Antibody variants against a helix-turn-helix DNA binding domain protein

Target, helix-turn-helix DNA binding domain protein: MTDLKVLDGAIAELAGVFGDGMTADHVGAKFTCSEADTIARLLVLAGHKDDAVNWLIGHAQGDEAEDSHFTYDEADPDDEGRILTEAELVEYVEGLAL

Starting antibody Fv, numbered sequentially along each chain: VH: QVQLVQSGAEVKKPGASVKVSCKAFGYTFTRHSIHWVRQAPGQGLEWVGWIKPKIGKTNYAQKFQGRVTMTRDTSISTAYMELSRLRSDDTAVYYCARSKHEPPALDIWGQGTMVTVSS VL: DIQMTQSPSSVSASVGDRVTIACRASESILEDLNWYQQRPGKAPQLLIYAASILQSGVPSRFSGSGSGTDFTLTINSLQPEDFATYYCQQSFRIDSTFGGGTKLEIK

Folding the sequences together gives this model.
């Protein structure tokens, strides 16, 4: 049986790895949206929401119109769209915890 | 009508290259990745890679790294797959397919392009 | 790479039968599993995505279930047009992979 304090510490270390802006920017786009959300969900459930957001900011750099962390106006075929803002990603990760 | 139309069959010798085209109709080309999947005669489906057409980002199956190049021309809504240093076991039907928005799946397929590699 | 193992590799069945096809992933892929039907001489067609959601236009006799590593495609009341080869595909990893296929032959 794993001590919960040891587990919490391990998750905090993981949050430091994936929540690091340089790490997220360099490797985040190599993960699928499902993989990236799996990491973000663990981090937000364990109380590391800021790290989850930082992780998804980096991941979303590789997202396009078909992807989860991207938005565009479907009614406008000329809208190039954009990745979600930090504020939108905060709401997004809160939705992952539900 | 949403569809993908591919270039015609090719016969190549070992060591040559082939470039297959895939033209999209009926949807906003830059909003969907294009995947390439091949099928050797009597065999199953094998994923080759994808291209995200807006910025041209690609990802290739490890088996094809260094031999495959995927490109596109957004002005004519066309994706391309080029396979180099062909060998006889590259003989297959090559499909392009569109990925739907999340959750990803290949919802529209081209008709396939037969590539035959023989001496 | 995630290996996708389909079983059986082939099956013979009669019109009206219930057929079950299995797909097993070598590691968890959550629900990121798609099923395709390929009739002889034709391109594949999407049947089911996200393990259990029927693609538009797919008859309700098709159903999918599973999560994690073990997935099932079920055809209730098999019809003559269902003879085909069926493939699973994981879309969880950036390098997608297909199963080896299950050929369904109609007696």
């Amino acid at each position: 049986m794993t001590d919960l304090k040891v587990l919490d510490g391990a998750i905090a270390e993981l949050a430091g790895v994936f929540g690091d802006g340089m790490t997220a920017d360099h490797v985040g786009a190599k993960f699928t949206c499902s993989e990236a959300d799996t990491i973000a969900r663990l981090l937000v459930l364990a109380g590391h929401k800021d790290d989850a957001v930082n992780w998804l900011i980096g991941h979303a750099q590789g997202d396009e119109a078909e992807d989860s962390h991207f938005t565009y106006d479907e009614a406008d075929p000329d809208d190039e769209g954009r990745i979600l803002t930090e504020a939108e990603l905060v709401e997004y990760v809160e939705g992952l915890a539900l | 009508q949403v569809q993908l139309v591919q270039s015609g069959a090719e016969v190549k010798k070992p060591g040559a290259s082939v470039k297959v085209s895939c033209k999209a109709f009926g949807y906003t080309f830059t909003r969907h990745s294009i995947h390439w999947v091949r099928q050797a005669p009597g065999q199953g489906l094998e994923w080759v890679g994808w291209i995200k057409p807006k910025i041209g980002k690609t990802n290739y199956a490890q088996k094809f790294q260094g031999r495959v190049t995927m490109t596109r021309d957004t002005s004519i809504s066309t994706a391309y797959m080029e396979l180099s240093r062909l060998r006889s076991d590259d003989t297959a039907v090559y499909y392009c397919a569109r990925s739907k928005h999340e959750p990803p799946a290949l919802d529209i397929w081209g008709q396939g392009t037969m590539v035959t590699v023989s001496s | 790479d995630i290996q996708m193992t389909q079983s059986p590799s082939s099956v013979s069945a009669s019109v009206g039968d219930r057929v079950t096809i299995a797909c097993r992933a070598s590691e968890s892929i959550l629900e990121d599993l798609n099923w395709y039907q390929q009739r002889p001489g034709k391109a594949p067609q999407l049947l089911i995505y996200a393990a259990s959601i029927l693609q538009s236009g797919v008859p309700s006799r098709f159903s999918g279930s599973g999560s994690g590593t073990d997935f099932t495609l079920t055809i209730n009341s098999l019809q003559p047009e269902d003879f085909a080869t069926y493939y699973c595909q994981q879309s969880f990893r950036i390098d997608s992979t297909f199963g080896g296929g299950t050929k369904l032959e109609i007696k």

All structures and effects on binding here are computed, and none has been tested by experiment.

1. Problem: What happens when the starting design changes heavy arginine 31 to histidine, light phenylalanine 92 to aspartate and light isoleucine 94 to arginine? Solution: A large predicted loss. Originally, heavy Arg31 rests against target Ala65 and Tyr72 and hydrogen-bonds to the target backbone at Asp76 and Asp79. Light Phe92 lies against target Ser34 and Glu35, and light Ile94 against target Lys30. The variant has no reliable modeled placement, so the start remains the working design.

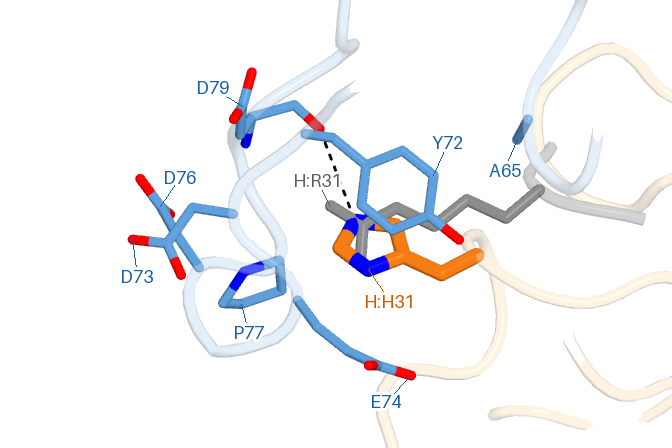
Heavy arginine 31 to histidine, with the old side chain gray, the new one orange, and target residues including Ala65, Tyr72 and Asp76 blue. In every panel, a dashed line is a polar contact in that particular model; the text counts only contacts that most of the models share.

2. Problem: How do heavy lysine 54 to histidine and heavy histidine 101 to tyrosine fare? Solution: They bring a large predicted loss and are dropped. In the working design, heavy Lys54 hydrogen-bonds to the backbone of target Glu80, and heavy His101 to target Tyr72. A bulkier tyrosine may fit poorly, but the modeled complex is too uncertain to tell.

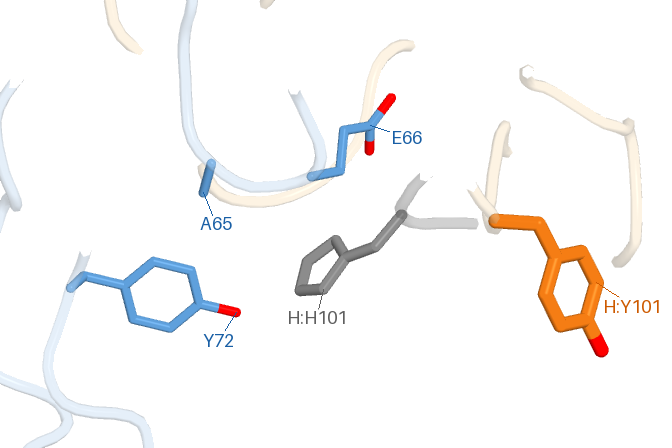
Heavy histidine 101 to tyrosine, beside target Ala65, Glu66 and Tyr72.

3. Problem: What follows from heavy serine 33 to arginine and heavy lysine 57 to alanine? Solution: Predicted binding is essentially unchanged, and neither is kept. Heavy Arg33 retains serine's backbone hydrogen bond to target Glu66 and adds salt bridges to target Glu66 and Asp67. Heavy Ala57 gives up lysine's hydrogen bond to the backbone of target Ala29, so the effects may cancel.

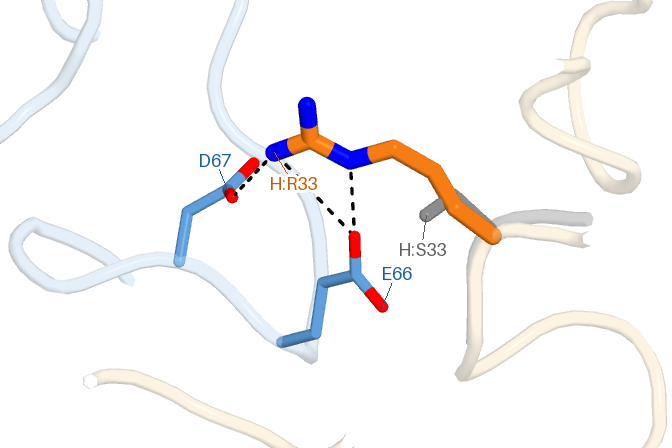
Heavy serine 33 to arginine, with target Glu66 and Asp67.

4. Problem: What is the effect of changing heavy arginine 31 to leucine, heavy isoleucine 55 to valine and heavy serine 99 to phenylalanine? Solution: The predicted loss is large, and the working design stands. Leucine cannot supply arginine's side-chain hydrogen bonds, and phenylalanine may crowd target Glu66, which serine only grazes. No dependable structure emerges to check either inference.

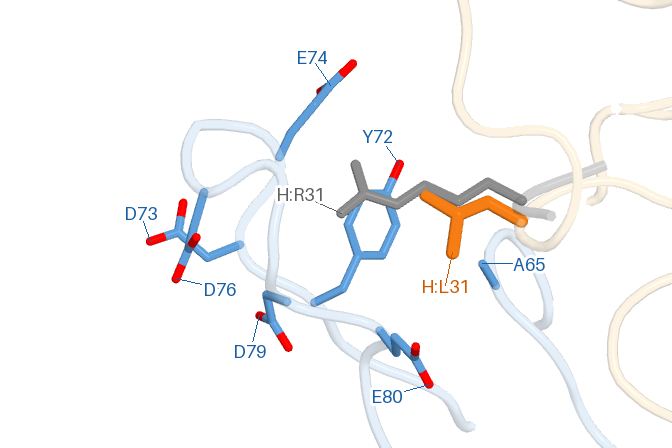
Heavy arginine 31 to leucine, near target Ala65, Tyr72 and Asp79.

5. Problem: What comes of heavy lysine 54 to glutamine with heavy lysine 100 to glutamate? Solution: A predicted gain, and both enter the working design. Heavy Gln54 keeps the hydrogen bond to the backbone of target Glu80 and settles against target Glu64, which now bonds to the backbones of heavy Gln54 and Ile55. This may outweigh two apparent costs: heavy Glu100 sits near the similarly charged target Glu66, and heavy His101 loses its contacts with target Glu66 and Tyr72.

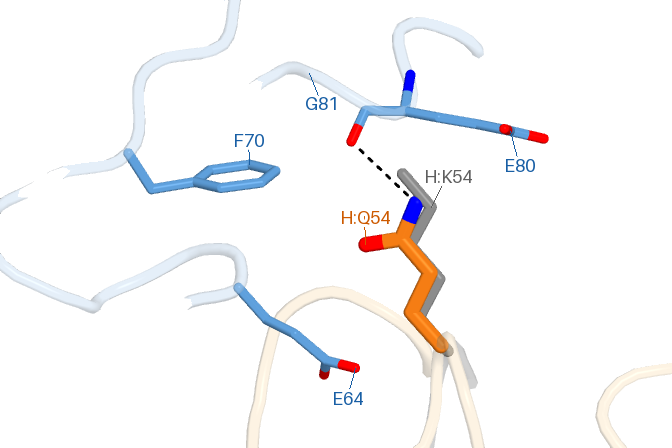
Heavy lysine 54 to glutamine, with target Glu64 and Glu80.

6. Problem: How does the design respond to heavy glutamine 54 to arginine and heavy serine 99 to asparagine? Solution: The pair gives a predicted gain and is carried forward. Heavy Asn99 touches and hydrogen-bonds to target Glu66, where serine has no lasting contact. Heavy Arg54 only brushes target Glu64 and Glu80, giving up glutamine's bonds. Asparagine's longer polar reach could explain the gain, though neither substitution is tried alone.

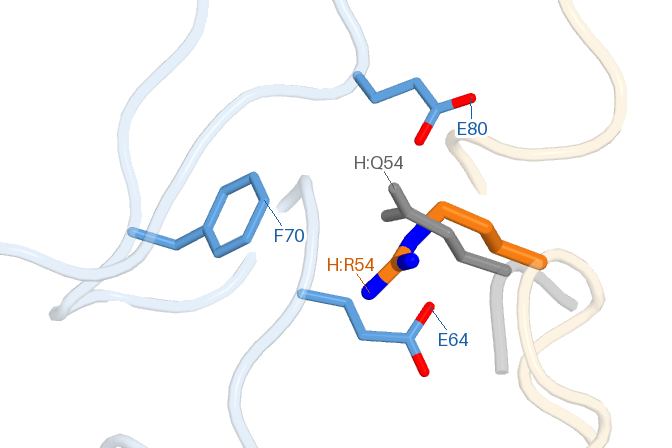
Heavy glutamine 54 to arginine, with target Glu64, Phe70 and Glu80.

7. Problem: What about heavy arginine 31 to lysine, heavy arginine 54 to glycine and heavy glutamate 102 to arginine? Solution: A large predicted loss rules them out. Heavy Glu102 fits against target Cys33, Asp67 and Ser68. Reversing its charge looks attractive beside an aspartate, yet the variant cannot be placed reliably. Shape may matter more than charge at these positions.

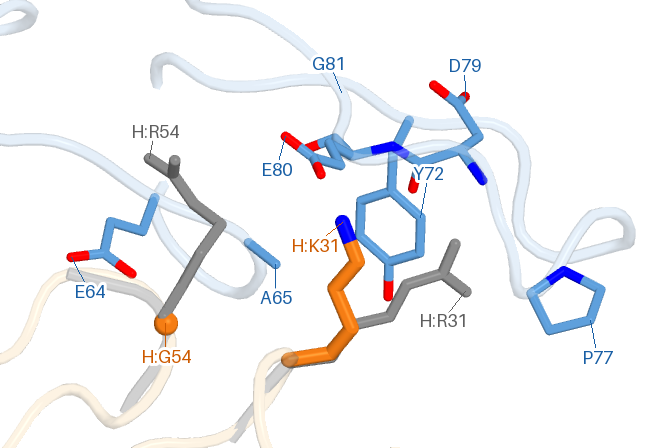
Heavy arginine 31 to lysine and arginine 54 to glycine, overlaid on the earlier pose near target Glu64, Tyr72 and Glu80.

8. Problem: Where do heavy arginine 31 to valine, heavy glutamate 102 to tyrosine and light phenylalanine 92 to arginine lead? Solution: To a large predicted loss, so none is retained. All three original side chains lie against the target, with heavy Arg31 now also meeting target Pro77. Reshaping them together may disrupt that fit, but the new contacts are unresolved.

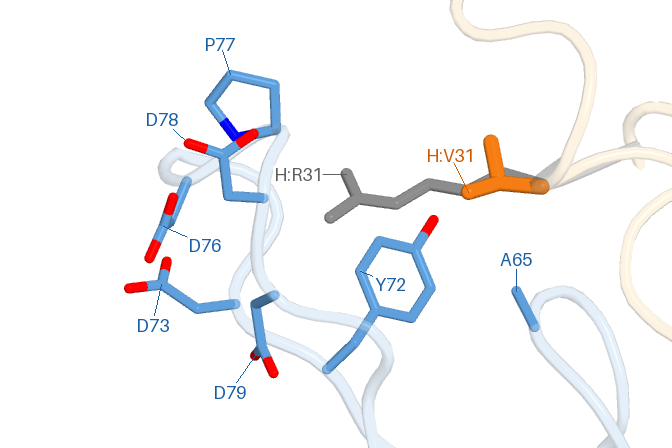
Heavy arginine 31 to valine, overlaid on the earlier pose near target Ala65, Tyr72 and Pro77.

9. Problem: What do heavy arginine 31 to leucine and light phenylalanine 92 to methionine do? Solution: They produce a large predicted loss and are set aside. Leucine lacks arginine's hydrogen-bond donors, while flexible methionine lacks the flat ring that covers target Ser34 and Glu35. Either could matter, as the model settles on no clear arrangement.

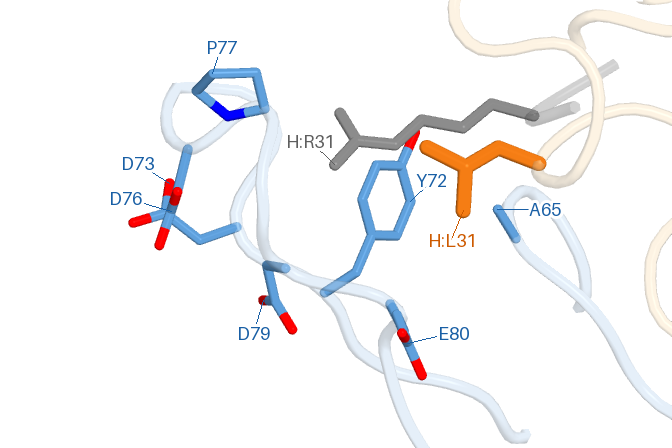
Heavy arginine 31 to leucine, beside target Tyr72, Asp76 and Asp79.

10. Problem: How does a variant with heavy glutamate 102 to tyrosine and light phenylalanine 92 to threonine compare? Solution: It shows a large predicted loss and is not adopted. Tyrosine may be too bulky beside target Cys33 and Asp67, or threonine too small to cover target Ser34 and Glu35. Both remain guesses without a trustworthy structure.

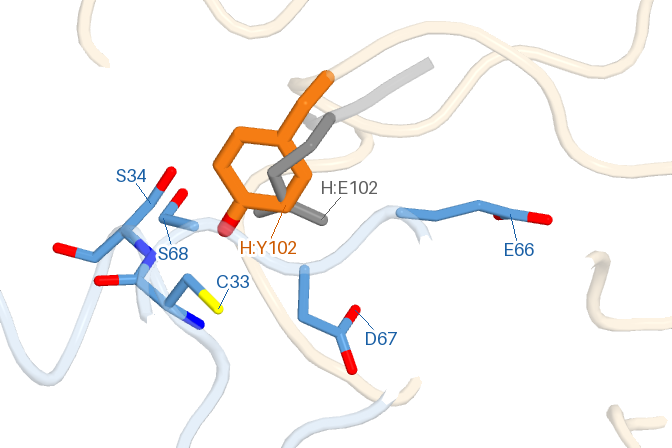
Heavy glutamate 102 to tyrosine, overlaid on the earlier pose near target Cys33, Asp67 and Ser68.

11. Problem: What results from heavy arginine 31 to asparagine and heavy lysine 57 to glutamine? Solution: A large predicted loss leaves the working design as it is. Both original residues hydrogen-bond to the target backbone, heavy Arg31 at Asp76 and Asp79 and heavy Lys57 at Ala29. Shorter, neutral amides may not reach, although the variant's position is uncertain.

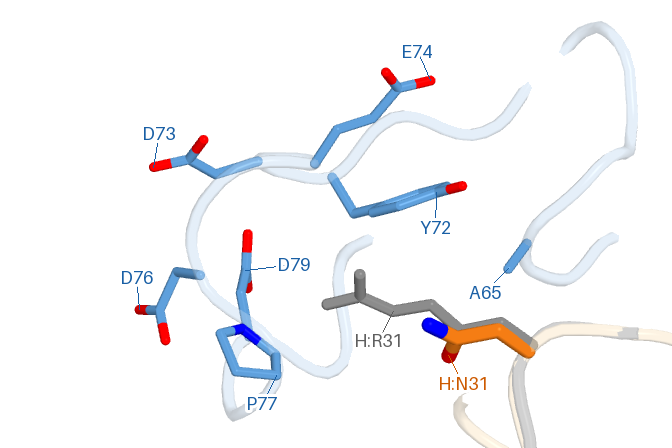
Heavy arginine 31 to asparagine, overlaid on the earlier pose near target Tyr72, Asp76 and Asp79.

12. Problem: What happens with heavy glutamate 100 to lysine, light leucine 30 to glutamine and light isoleucine 94 to histidine? Solution: A predicted gain brings all three into the working design. Light Gln30 hydrogen-bonds to target Thr38, which leucine hardly reaches. Light His94 extends isoleucine's contact with target Lys30 to Phe31 and Thr32, and bonds to the backbone of target Phe31. Heavy Lys100 restores positive charge near target Glu66, while heavy His101 and Glu102 gain bonds to the target backbone and heavy Lys57 loses its own. The added polar contacts plausibly share the credit.

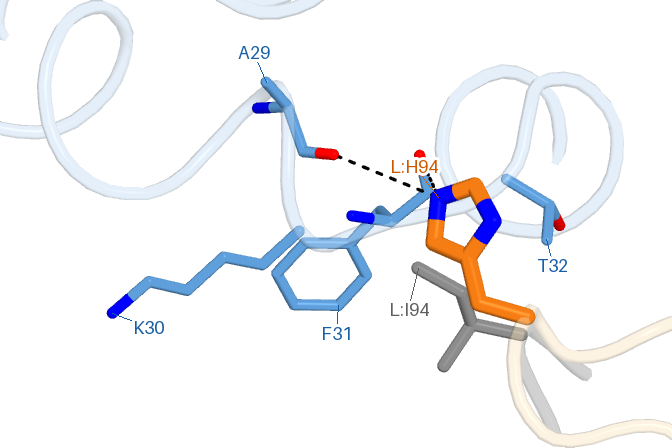
Light isoleucine 94 to histidine, with target Lys30, Phe31 and Thr32.

13. Problem: How do heavy asparagine 99 to serine and light aspartate 32 to serine perform? Solution: The predicted loss is large, and both are discarded. The hydrogen bonds from heavy Asn99 to target Glu66 and from light Asp32 to target Ser34 disappear, probably because serine is too short. Heavy His101 also loses its bond to the backbone of target Ala65.

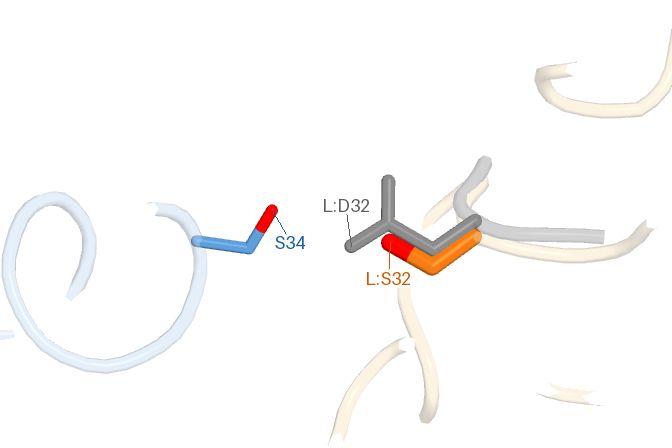
Light aspartate 32 to serine, beside target Ser34.

14. Problem: What follows from heavy arginine 31 to valine and light histidine 94 to tyrosine? Solution: A large predicted loss, so neither stays. Heavy Val31 makes a backbone hydrogen bond with target Ala65 but lacks arginine's contacts with target Tyr72, Asp76 and Asp79. Light Tyr94 covers the same residues as histidine without bonding to target Phe31. Surface contact seems a poor replacement for the lost hydrogen bonds.

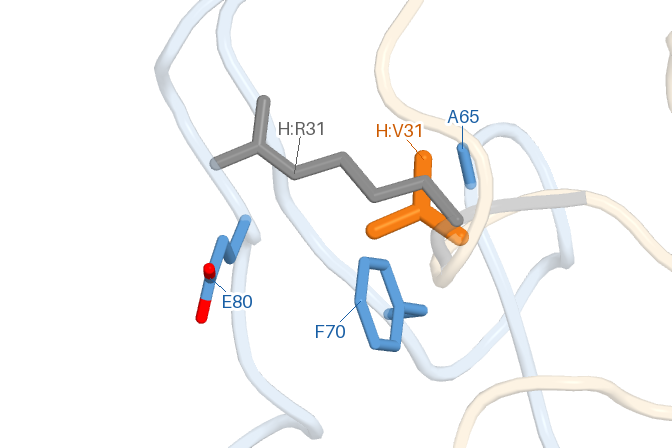
Heavy arginine 31 to valine, with the old binder overlaid on the new pose near target Ala65, Phe70 and Glu80.

15. Problem: What comes of heavy arginine 31 to histidine, heavy lysine 100 to leucine and heavy histidine 101 to lysine? Solution: The variant takes a large predicted loss and is dropped. Heavy His31 still meets target Ala65 and Tyr72 but makes no bonds to target Asp76 or Asp79. Heavy Leu100 has no persistent contact, and heavy Lys101 loses histidine's bond to target Ala65. Fewer bonds to the target backbone may explain the result.

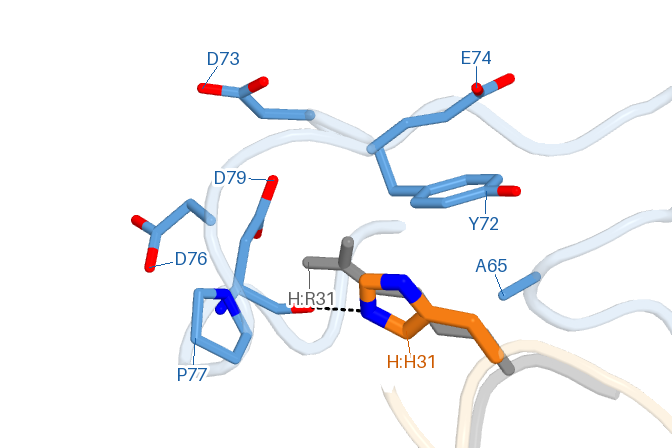
Heavy arginine 31 to histidine, with target Ala65, Tyr72 and Glu74.

16. Problem: What is the effect of heavy arginine 54 to lysine, heavy lysine 100 to histidine and heavy glutamate 102 to aspartate? Solution: A predicted loss, and the working design is unchanged. Heavy Arg54 by now forms a salt bridge with target Glu64, whereas lysine pairs with target Glu80. Heavy His100, like lysine, only skims target Glu66. The shorter heavy Asp102 gains hydrogen bonds to target Ser68 but loses the backbone bond with target Glu66. Heavy Asn99 and His101 also lose contacts with that glutamate, suggesting a poorer fit along the loop.

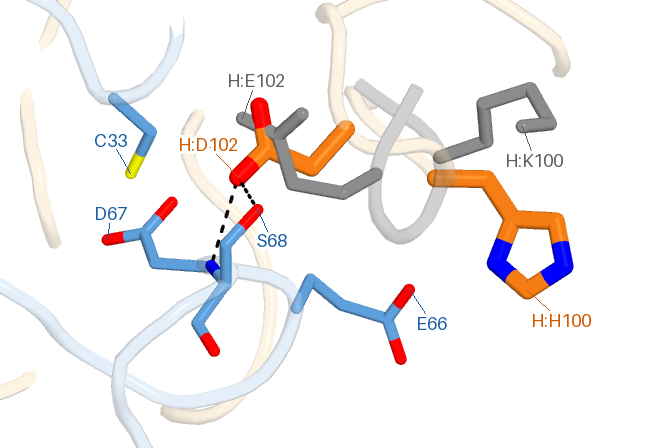
Heavy glutamate 102 to aspartate and lysine 100 to histidine, with target Cys33, Glu66, Asp67 and Ser68.

The best design overall is variant 12, a large predicted gain over the start: VH: QVQLVQSGAEVKKPGASVKVSCKAFGYTFTRHSIHWVRQAPGQGLEWVGWIKPRIGKTNYAQKFQGRVTMTRDTSISTAYMELSRLRSDDTAVYYCARNKHEPPALDIWGQGTMVTVSS VL: DIQMTQSPSSVSASVGDRVTIACRASESIQEDLNWYQQRPGKAPQLLIYAASILQSGVPSRFSGSGSGTDFTLTINSLQPEDFATYYCQQSFRHDSTFGGGTKLEIK

Its net substitutions are heavy lysine 54 to arginine, heavy serine 99 to asparagine, light leucine 30 to glutamine and light isoleucine 94 to histidine, and its interface is modeled with confidence.

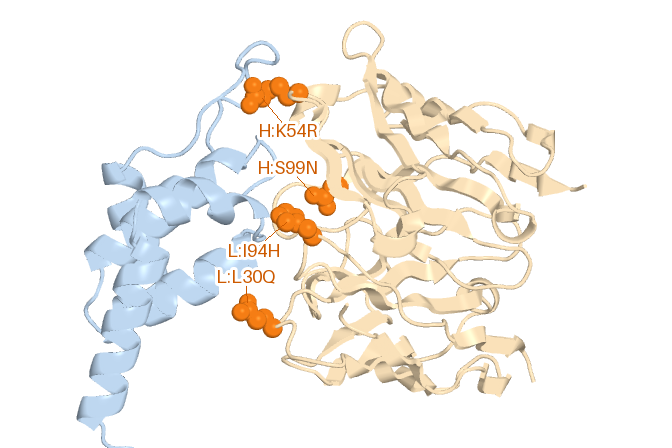
The whole final complex, with the target pale blue, the binder pale orange and side chains that differ from the start as orange spheres.

Against the target's acidic loop, the predictions favor long basic side chains and hydrogen-bond donors: heavy Arg31 for target Asp76 and Asp79 backbones, heavy Lys52 and Arg54 for target Asp67 and Glu64, and heavy Ser33, Asn99 and His101 around target Glu66. They also favor heavy Glu102, despite the neighboring negative charge. Along target residues 30 to 38, they favor aromatic light Phe92, polar light Gln30, Asp32 and His94, and light Arg93 paired with target Glu35.

Every variant that replaces heavy Arg31, heavy Glu102 or light Phe92 shows a predicted loss, though always alongside other substitutions. The predictions therefore favor keeping those residues, and avoiding shorter or less polar side chains that give up hydrogen bonds around target Ser34, Glu66, Asp76 and Asp79.